Q: How does a binder grip a site made largely of loops, where many side chains offer little to hydrogen-bond with? The target is a xylanase inhibitor N-terminal domain-containing protein from flowering plants (Mesangiospermae), possibly just one domain of it, and the binder is a nanobody.

Target: MVLKLAPLLAVVFLLTGHGSAARCRDNKPRVQQTQVGFGEPPRFVVVVQNSCPMCPAVDVHINCGGFPQSLADPKVVMVIGYDDCVVNGGLPLAPLQKLSFNYTHERFGMSPKSWFLQCE

Starting nanobody: QLQLVESGGGLVQAGGSLRLSCTASGRIGNTGWFRQGPGKEREFVALIPSRNGATYYADSVKGRFTISRDNAKNTLYLQMNSLKSEDTAVYYCAALRYSPETGEFTDYWGKGTRVTVSS

Structure prediction before any mutation:
């Protein structure tokens, strides 16, 4: 009973959706990587999300290790150097917007690197 | 405290239109609409920032919904066209306000207005 009702309460959003502008300012983009193909080589989906509900995120960069440009569409993720990939060409991600890409290769480490929230 | 009051919700048939309004009791920064459907988490619908006039939309509403604001009246609008049953939700107005005294942004939320889209 208790946990089955928790998704409807959206406890995280209810607890964080009121009066917490500092959280919006400090929210880093979420980067989630999931294996979706289990052959050799494996396949992964990477989802990048602006987790701020009230501010667009611009100039979003992720750590990507030695990710080669040939594995992804540069309009979605562009490799600009070692361990530095630009998401969405640096164009704004809307509040809570998710953007994804996939690749077939051994796993690359992916994590948020830099971003700017347009809260003003 | 800043207050936000939504209006314009109601029952509408699929394919129809509604216009939501949200009036703020004072000046607001970034402002937008969110919605929560039955059994679902609150989701982003649309945002209009205070400065550059760019508008942002969830993929599910692009091309059907239009956000606008009237800064002189501290009022936010959402024009909803080509409504679908999936648009049934409580719609919340939200606004960001900066406090120079604290250096922080605070998000404020309305109580919501219910939109029901029948087939």
């Amino acid at each position: 009973m208790v946990l089955k009702l928790a998704p409807l309460l959206a406890v995280v959003f209810l607890l964080t959706g009121h009066g917490s502008a500092a959280r919006c300012r400090d929210n880093k983009p979420r980067v989630q990587q999931t294996q979706v193909g289990f052959g050799e080589p494996p396949r992964f989906v990477v989802v990048v999300q602006n987790s701020c509900p009230m501010c667009p995120a611009v100039d979003v960069h992720i750590n990507c290790g030695g990710f080669p440009q040939s594995l992804a569409d540069p309009k979605v993720v562009m490799v600009i150097g070692y361990d530095d990939c630009v998401v969405n060409g640096g164009l704004p991600l809307a509040p809570l917007q998710k953007l994804s890409f996939n690749y077939t290769h051994e796993r690359f480490g992916m994590s948020p690197k830099s971003w700017f929230l347009q809260c003003e | 405290q800043l207050q936000l009051v939504e209006s314009g919700g109601g029952l509408v048939q699929a394919g129809g239109s509604l216009r939501l309004s949200c009036t703020a009791s004072g000046r607001i920064g970034n402002t937008g609409w969110f919605r929560q459907g039955p059994g679902k988490e609150r989701e982003f619908v649309a945002l209009i920032p205070s400065r550059n006039g760019a508008t942002y939309y969830a993929d599910s509403v692009k091309g059907r919904f239009t956000i606008s604001r009237d800064n002189a009246k501290n009022t936010l609008y959402l024009q909803m066209n080509s409504l679908k049953s999936e648009d049934t939700a409580v719609y919340y107005c939200a606004a960001l306000r900066y406090s120079p005294e604290t250096g922080e942004f605070t998000d404020y939320w309305g109580k919501g207005t219910r939109v029901t889209v029948s087939s």

A: It can fit against nonpolar surfaces and hydrogen-bond to the backbone. Here the target offers Pro53, Met54, Pro56 and a stretch from Pro92 to Leu96, along with a more polar tail of Gln118, Cys119 and Glu120. The structures are computed rather than measured, so read every effect on binding as a prediction. Numbering is sequential along each chain, with no antibody scheme.

Q: What does A94W do to the starting nanobody?

A: Predicted affinity falls sharply. The binder's Ala94 rests against the target's Met54, whereas the tryptophan variant has no reliable bound arrangement. An indole probably needs far more room than the methyl group it replaces.

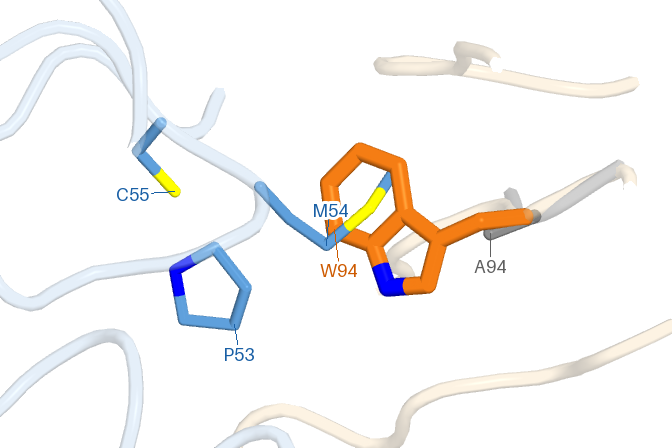
A94W overlaid on the earlier pose near target Pro53, Met54 and Cys55, with the old side chain gray, the new one orange and target residues blue. Dashes in these pictures mark polar contacts in a single prediction; the text follows the consensus of the predictions, so the two can differ.

Q: And tryptophan at another position, L47W?

A: This swap is predicted to be very harmful. The binder's Leu47 touches the target's Met54, Pro56 and Pro95, spanning separate loops. With tryptophan the complex cannot be modelled with confidence, which suggests that being hydrophobic is not enough here.

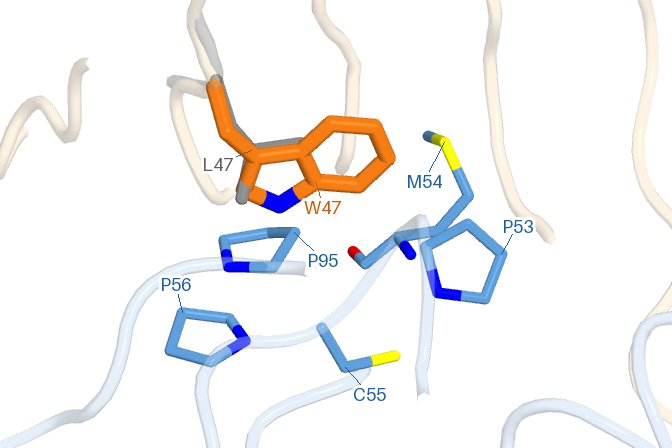
L47W laid onto the earlier pose, with target Met54, Pro56 and Pro95.

Q: What about adding a hydroxyl with A95S?

A: The modelled interaction gets weaker. Alanine and serine both just graze the target's Met54, but elsewhere the binder's Ser50 loses its hydrogen bond to the backbone of target Glu120. The effect may be indirect, since the local contacts do not explain it.

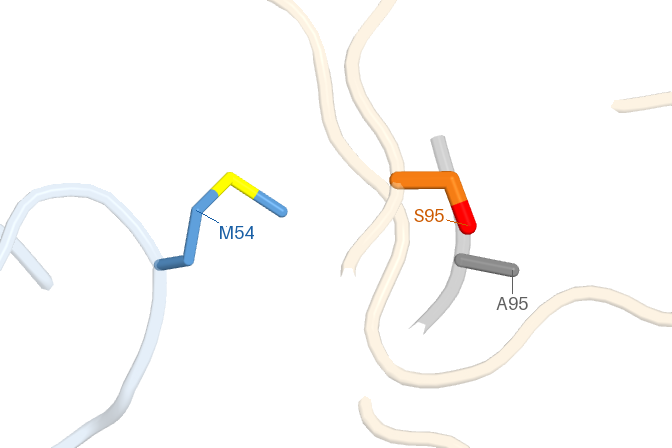
A95S beside target Met54.

Q: How does N30L fare?

A: It is predicted to weaken binding greatly. The binder's Asn30 hydrogen-bonds to the target backbone at Met54 and Gln118, and the leucine variant finds no convincing pose. Leucine is similar in size but has no amide, so the missing hydrogen bonds are a likely cause.

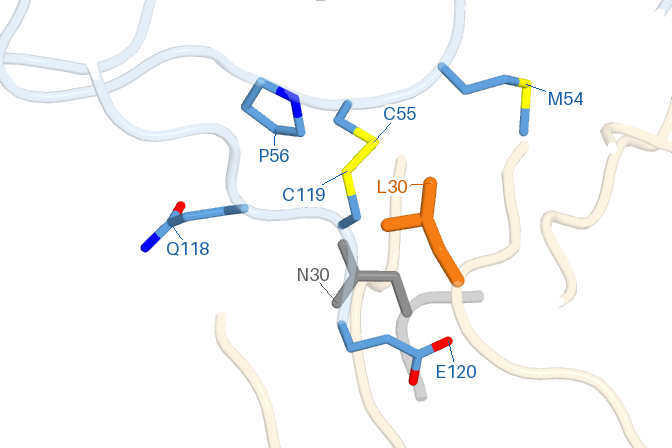
N30L among target Met54, Cys55, Gln118 and Cys119.

Q: What happens with a charged side chain, as in L47K?

A: Predicted affinity drops steeply. Leucine's contacts with the target's Met54, Pro56 and Pro95 give way to an uncertain placement of the nanobody. Burying lysine's charge among these nonpolar residues would probably be costly.

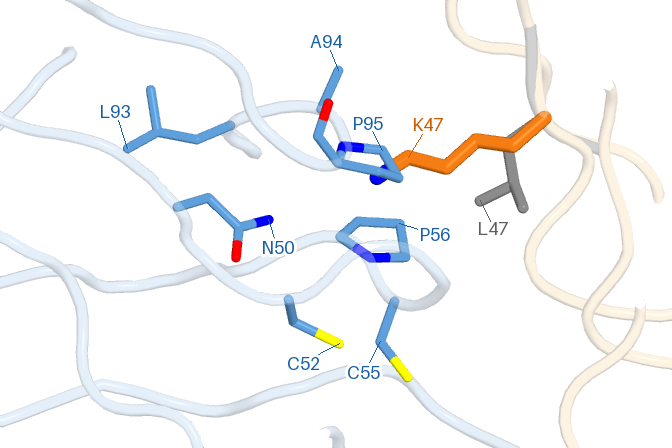
L47K superimposed on the earlier pose, near target Cys55, Pro56 and Pro95.

Q: What is the outcome for N30Y?

A: The modelled interaction becomes much weaker. No dependable pose replaces the one in which asparagine bonds to the backbone of target Met54 and Gln118. Tyrosine can donate a hydrogen bond, but its hydroxyl sits beyond a bulky ring, presumably too far out.

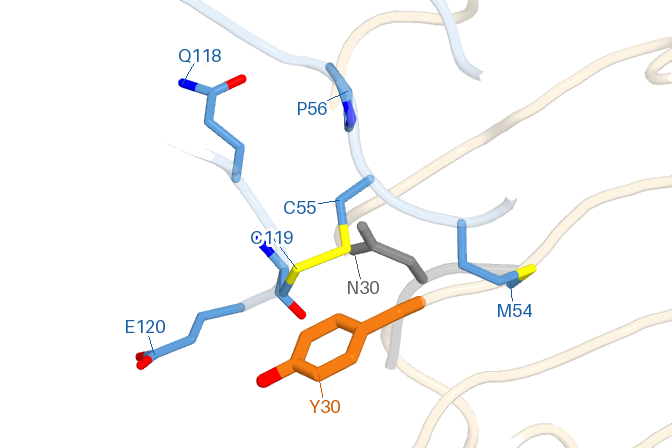
N30Y overlaid on the earlier pose, with target Met54, Gln118 and Cys119.

Q: And A95N?

A: It is predicted to be strongly harmful. Alanine only brushes the target's Met54, yet asparagine leaves the bound arrangement unresolved. Given the milder loss with serine, this binder position may tolerate added size or polarity poorly.

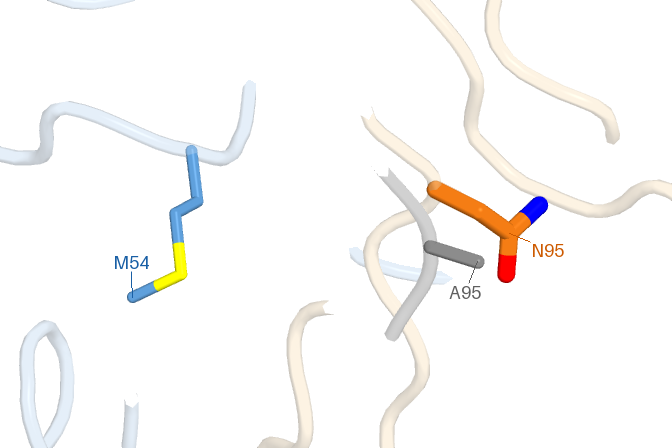
A95N next to target Met54.

Q: How does Y56N compare with the starting design?

A: Predicted affinity is far lower. The binder's Tyr56 lies against the target's Pro56, Pro92 and Ala94, while the asparagine variant cannot be placed reliably. Aromatic faces pair well with proline rings, and a short amide probably cannot cover the same surface.

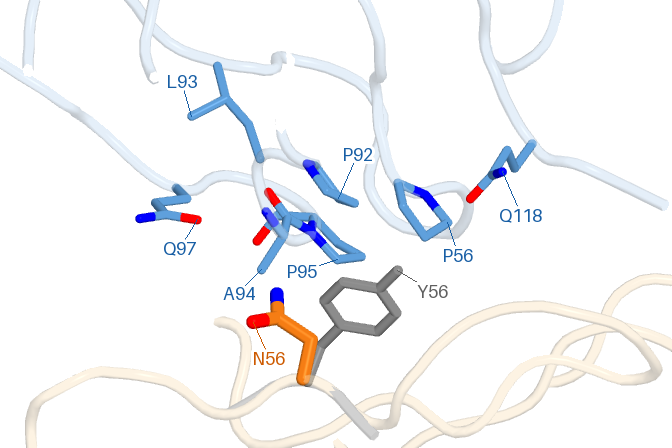
Y56N laid onto the earlier pose, near target Pro56, Pro92 and Ala94.

Q: What does Y98K do?

A: This swap is predicted to strengthen binding. The binder's Tyr98 has no lasting contact with the target, whereas Lys98 lies against target Glu120 and forms a salt bridge with it. The binder's Ser50 loses its hydrogen bond to that residue's backbone, but the charge pairing appears to outweigh the loss. Y98K is carried forward, and this variant is the best design so far.

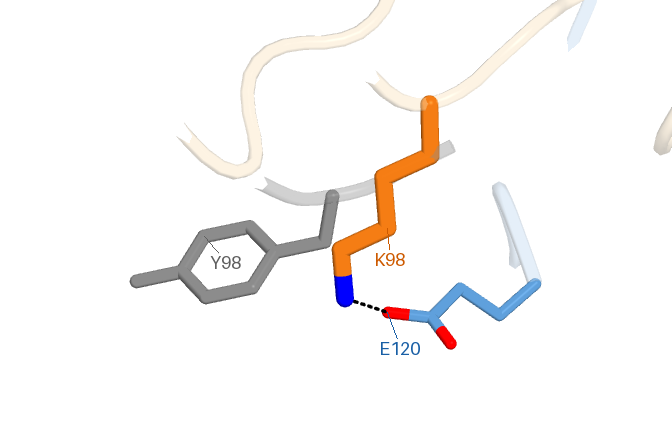
Y98K beside target Glu120.

Q: With Lys98 in place, what follows from D107W?

A: Predicted affinity falls a long way. The binder's Asp107 touches Ala21 in a target helix, and with tryptophan no trustworthy pose emerges. The large, rigid ring system may not fit the available space.

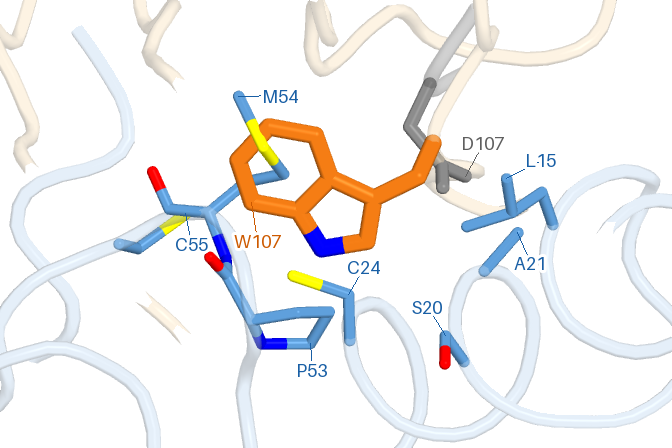
D107W superimposed on the earlier pose, with target Ala21, Pro53 and Met54.

Q: What about N52T?

A: It is predicted to be harmless, with no clear gain. Neither asparagine nor threonine keeps a steady contact with the target, which may explain the tolerance, although the pose does shift. The best design so far keeps Asn52.

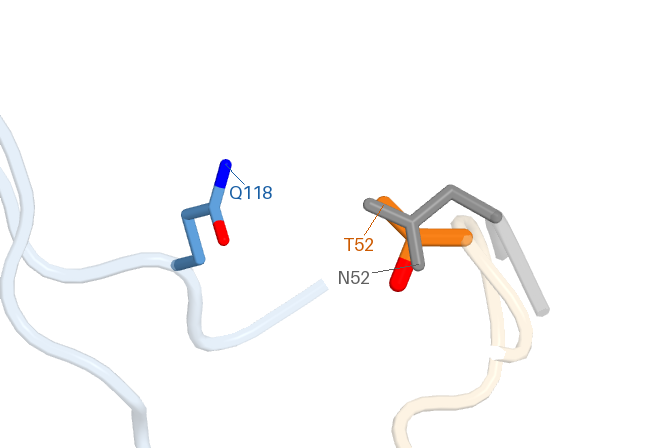
N52T with target Gln118.

Q: How does L47Y turn out?

A: The modelled interaction gets far weaker. Where leucine fits against the target's Met54, Pro56 and Pro95, tyrosine yields no credible complex. Taken with tryptophan and lysine, this points to a need for a nonpolar side chain of moderate size.

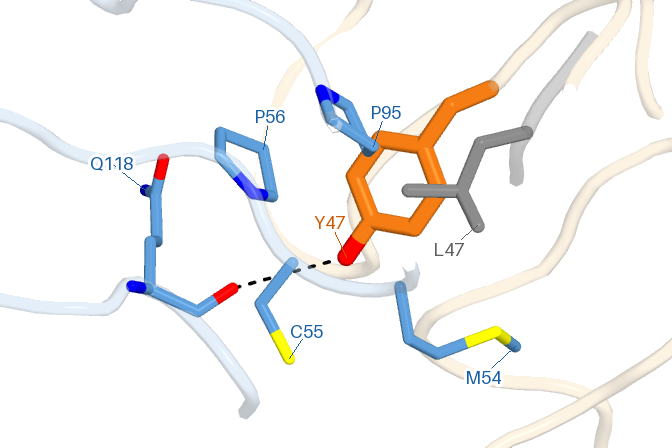
L47Y among target Met54, Pro56 and Pro95.

Q: And exchanging one basic residue for another, R51K?

A: Predicted affinity is about unchanged. Both side chains lie against the target's Glu120, and both put a positive charge near that acid, so they may serve equally well. The binder's Asp107 loses touch with target Ala21 at no evident cost. The swap is not carried forward.

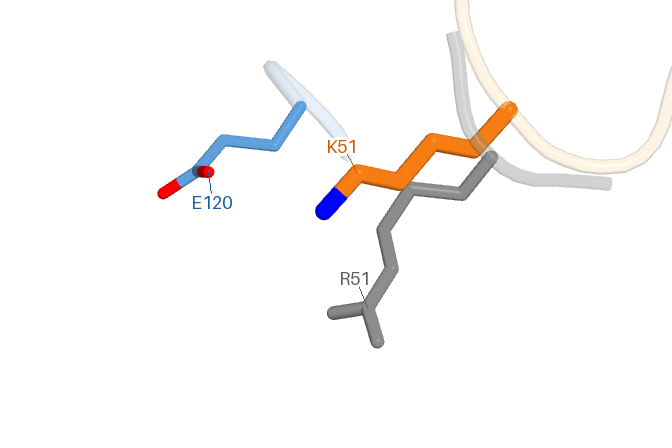
R51K next to target Glu120.

Q: What is the effect of Y56R?

A: It is predicted to weaken binding severely. Tyrosine's contacts with the target's Pro56, Pro92 and Ala94 have no clear counterpart, because the variant's pose is uncertain. Long arginine and short asparagine both fare badly, so the aromatic ring seems to matter more than reach.

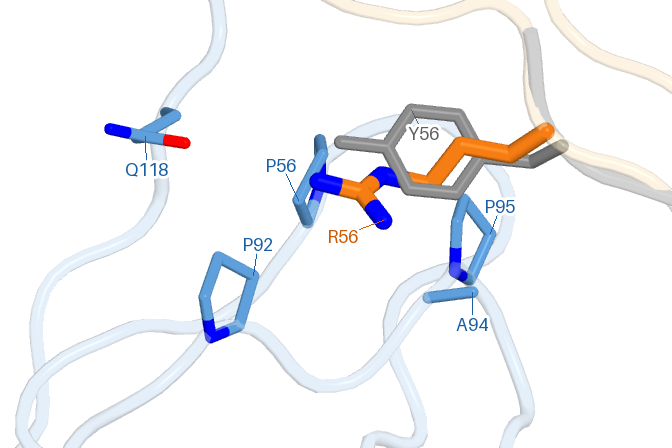
Y56R near target Pro56, Pro92 and Ala94.

Q: Where does N30F land?

A: Far below the best design so far in predicted affinity. In that design, the binder's Asn30 bonds to the backbone of target Met54 and Gln118 and also touches Cys119. Phenylalanine gives no well-defined complex, plausibly because it adds bulk and its ring cannot make those bonds.

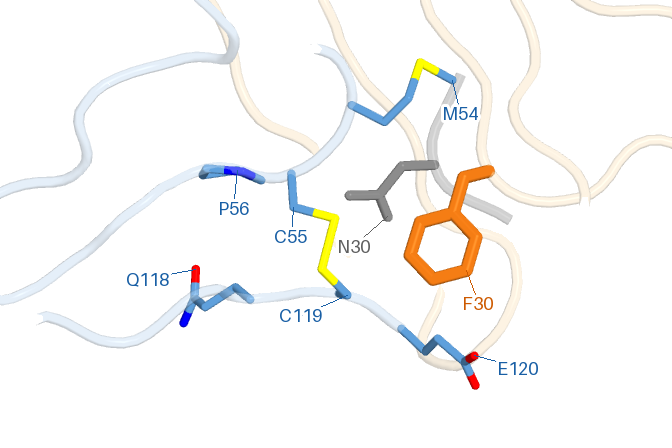
N30F with target Met54, Gln118 and Cys119.

Q: What does N30L do now that the binder has Lys98?

A: It is again predicted to be very harmful, though this time there is a pose to inspect. Leu30 touches the target's Cys55 and Cys119, but asparagine's hydrogen bonds are gone. The binder's Leu47 also loses contact with target Met54, and its Arg51 and Lys98 no longer nestle against target Glu120. This suggests that Asn30 helps align the wider interface.

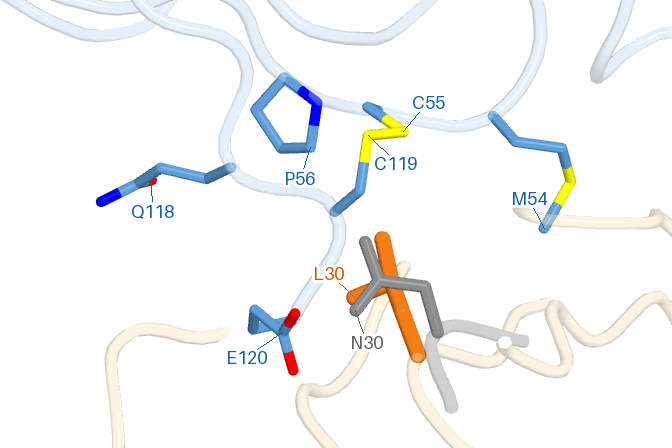
N30L near target Met54, Cys55, Cys119 and Glu120.

Q: What about G32W?

A: The modelled interaction weakens greatly. The binder's Gly32 makes only glancing contact with target Met54, and the tryptophan variant has no dependable placement. Glycine may be useful here for the space it leaves, though so large a swap says little about smaller residues.

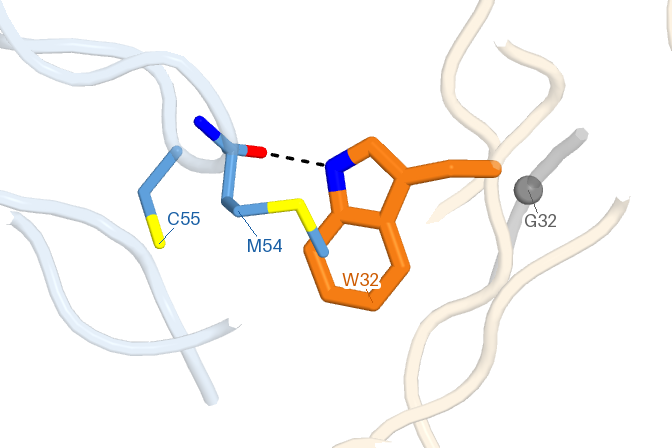
G32W beside target Met54 and Cys55.

Q: And D107I?

A: Predicted affinity rises. Aspartate touches the target's Ala21, whereas isoleucine settles against its Pro53 and Met54. A branched hydrocarbon probably suits that nonpolar patch better than a carboxylate, without the bulk of tryptophan. D107I joins Y98K in the best design so far.

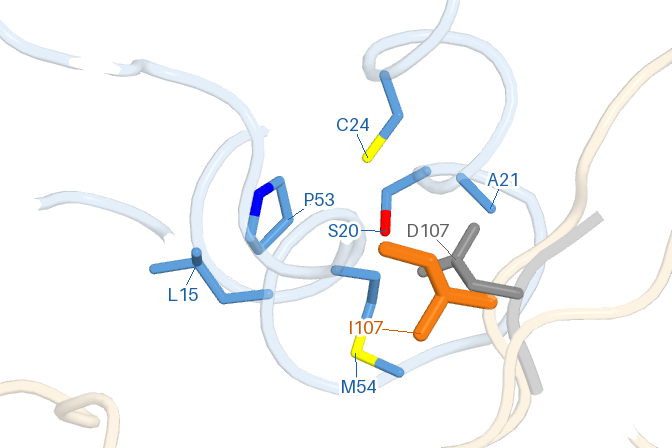
D107I with target Ala21, Pro53 and Met54.

Q: Which design ranks highest overall?

A: The one carrying Y98K and D107I. It is predicted to bind much more strongly than the starting nanobody, with moderate confidence in the modelled interface.

Its sequence: QLQLVESGGGLVQAGGSLRLSCTASGRIGNTGWFRQGPGKEREFVALIPSRNGATYYADSVKGRFTISRDNAKNTLYLQMNSLKSEDTAVYYCAALRKSPETGEFTIYWGKGTRVTVSS

In this model the binder also reaches the target's N-terminal region. Binder Arg42 hydrogen-bonds to the backbone of target Leu15 and touches Thr16, binder Trp109 bonds to the backbone of target Gly17, and binder Thr106 meets target Ala21. No variant tests those positions directly.

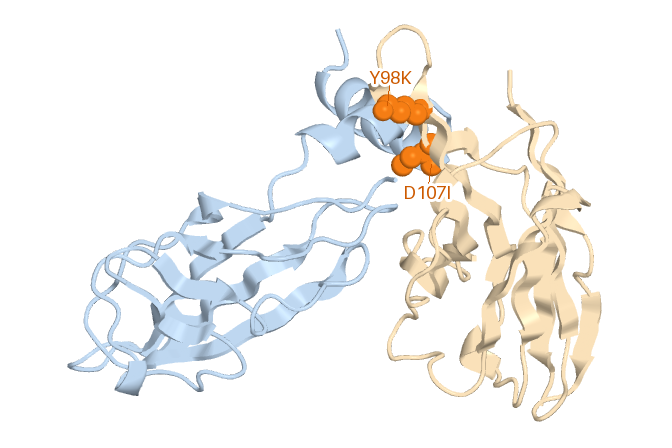
The whole final complex, with the target pale blue, the binder pale orange and the side chains changed by Y98K and D107I as orange spheres.

Q: So what does this target want from a binder?

A: The predictions favor a close nonpolar fit around the target's Met54 and nearby prolines, supplied by the binder's Phe34, Leu47, Ala94, Leu96 and Ile107. Among the residues compared, medium-sized aliphatic side chains do best at binder positions 47 and 107, and small residues at 32, 94 and 95. Position 56 favors tyrosine's ring against the target's prolines.

For polar contacts, the predictions favor the binder's Asn30, whose short amide reaches the target backbone at Met54 and Gln118. They also favor positive charge near target Glu120, with lysine at binder position 98 and either arginine or lysine at 51. On the binder, they argue against replacing Asn30 with leucine or an aromatic residue, putting charge at 47 or 56, making 95 larger and more polar, and adding bulky rings at 32, 47, 94 or 107.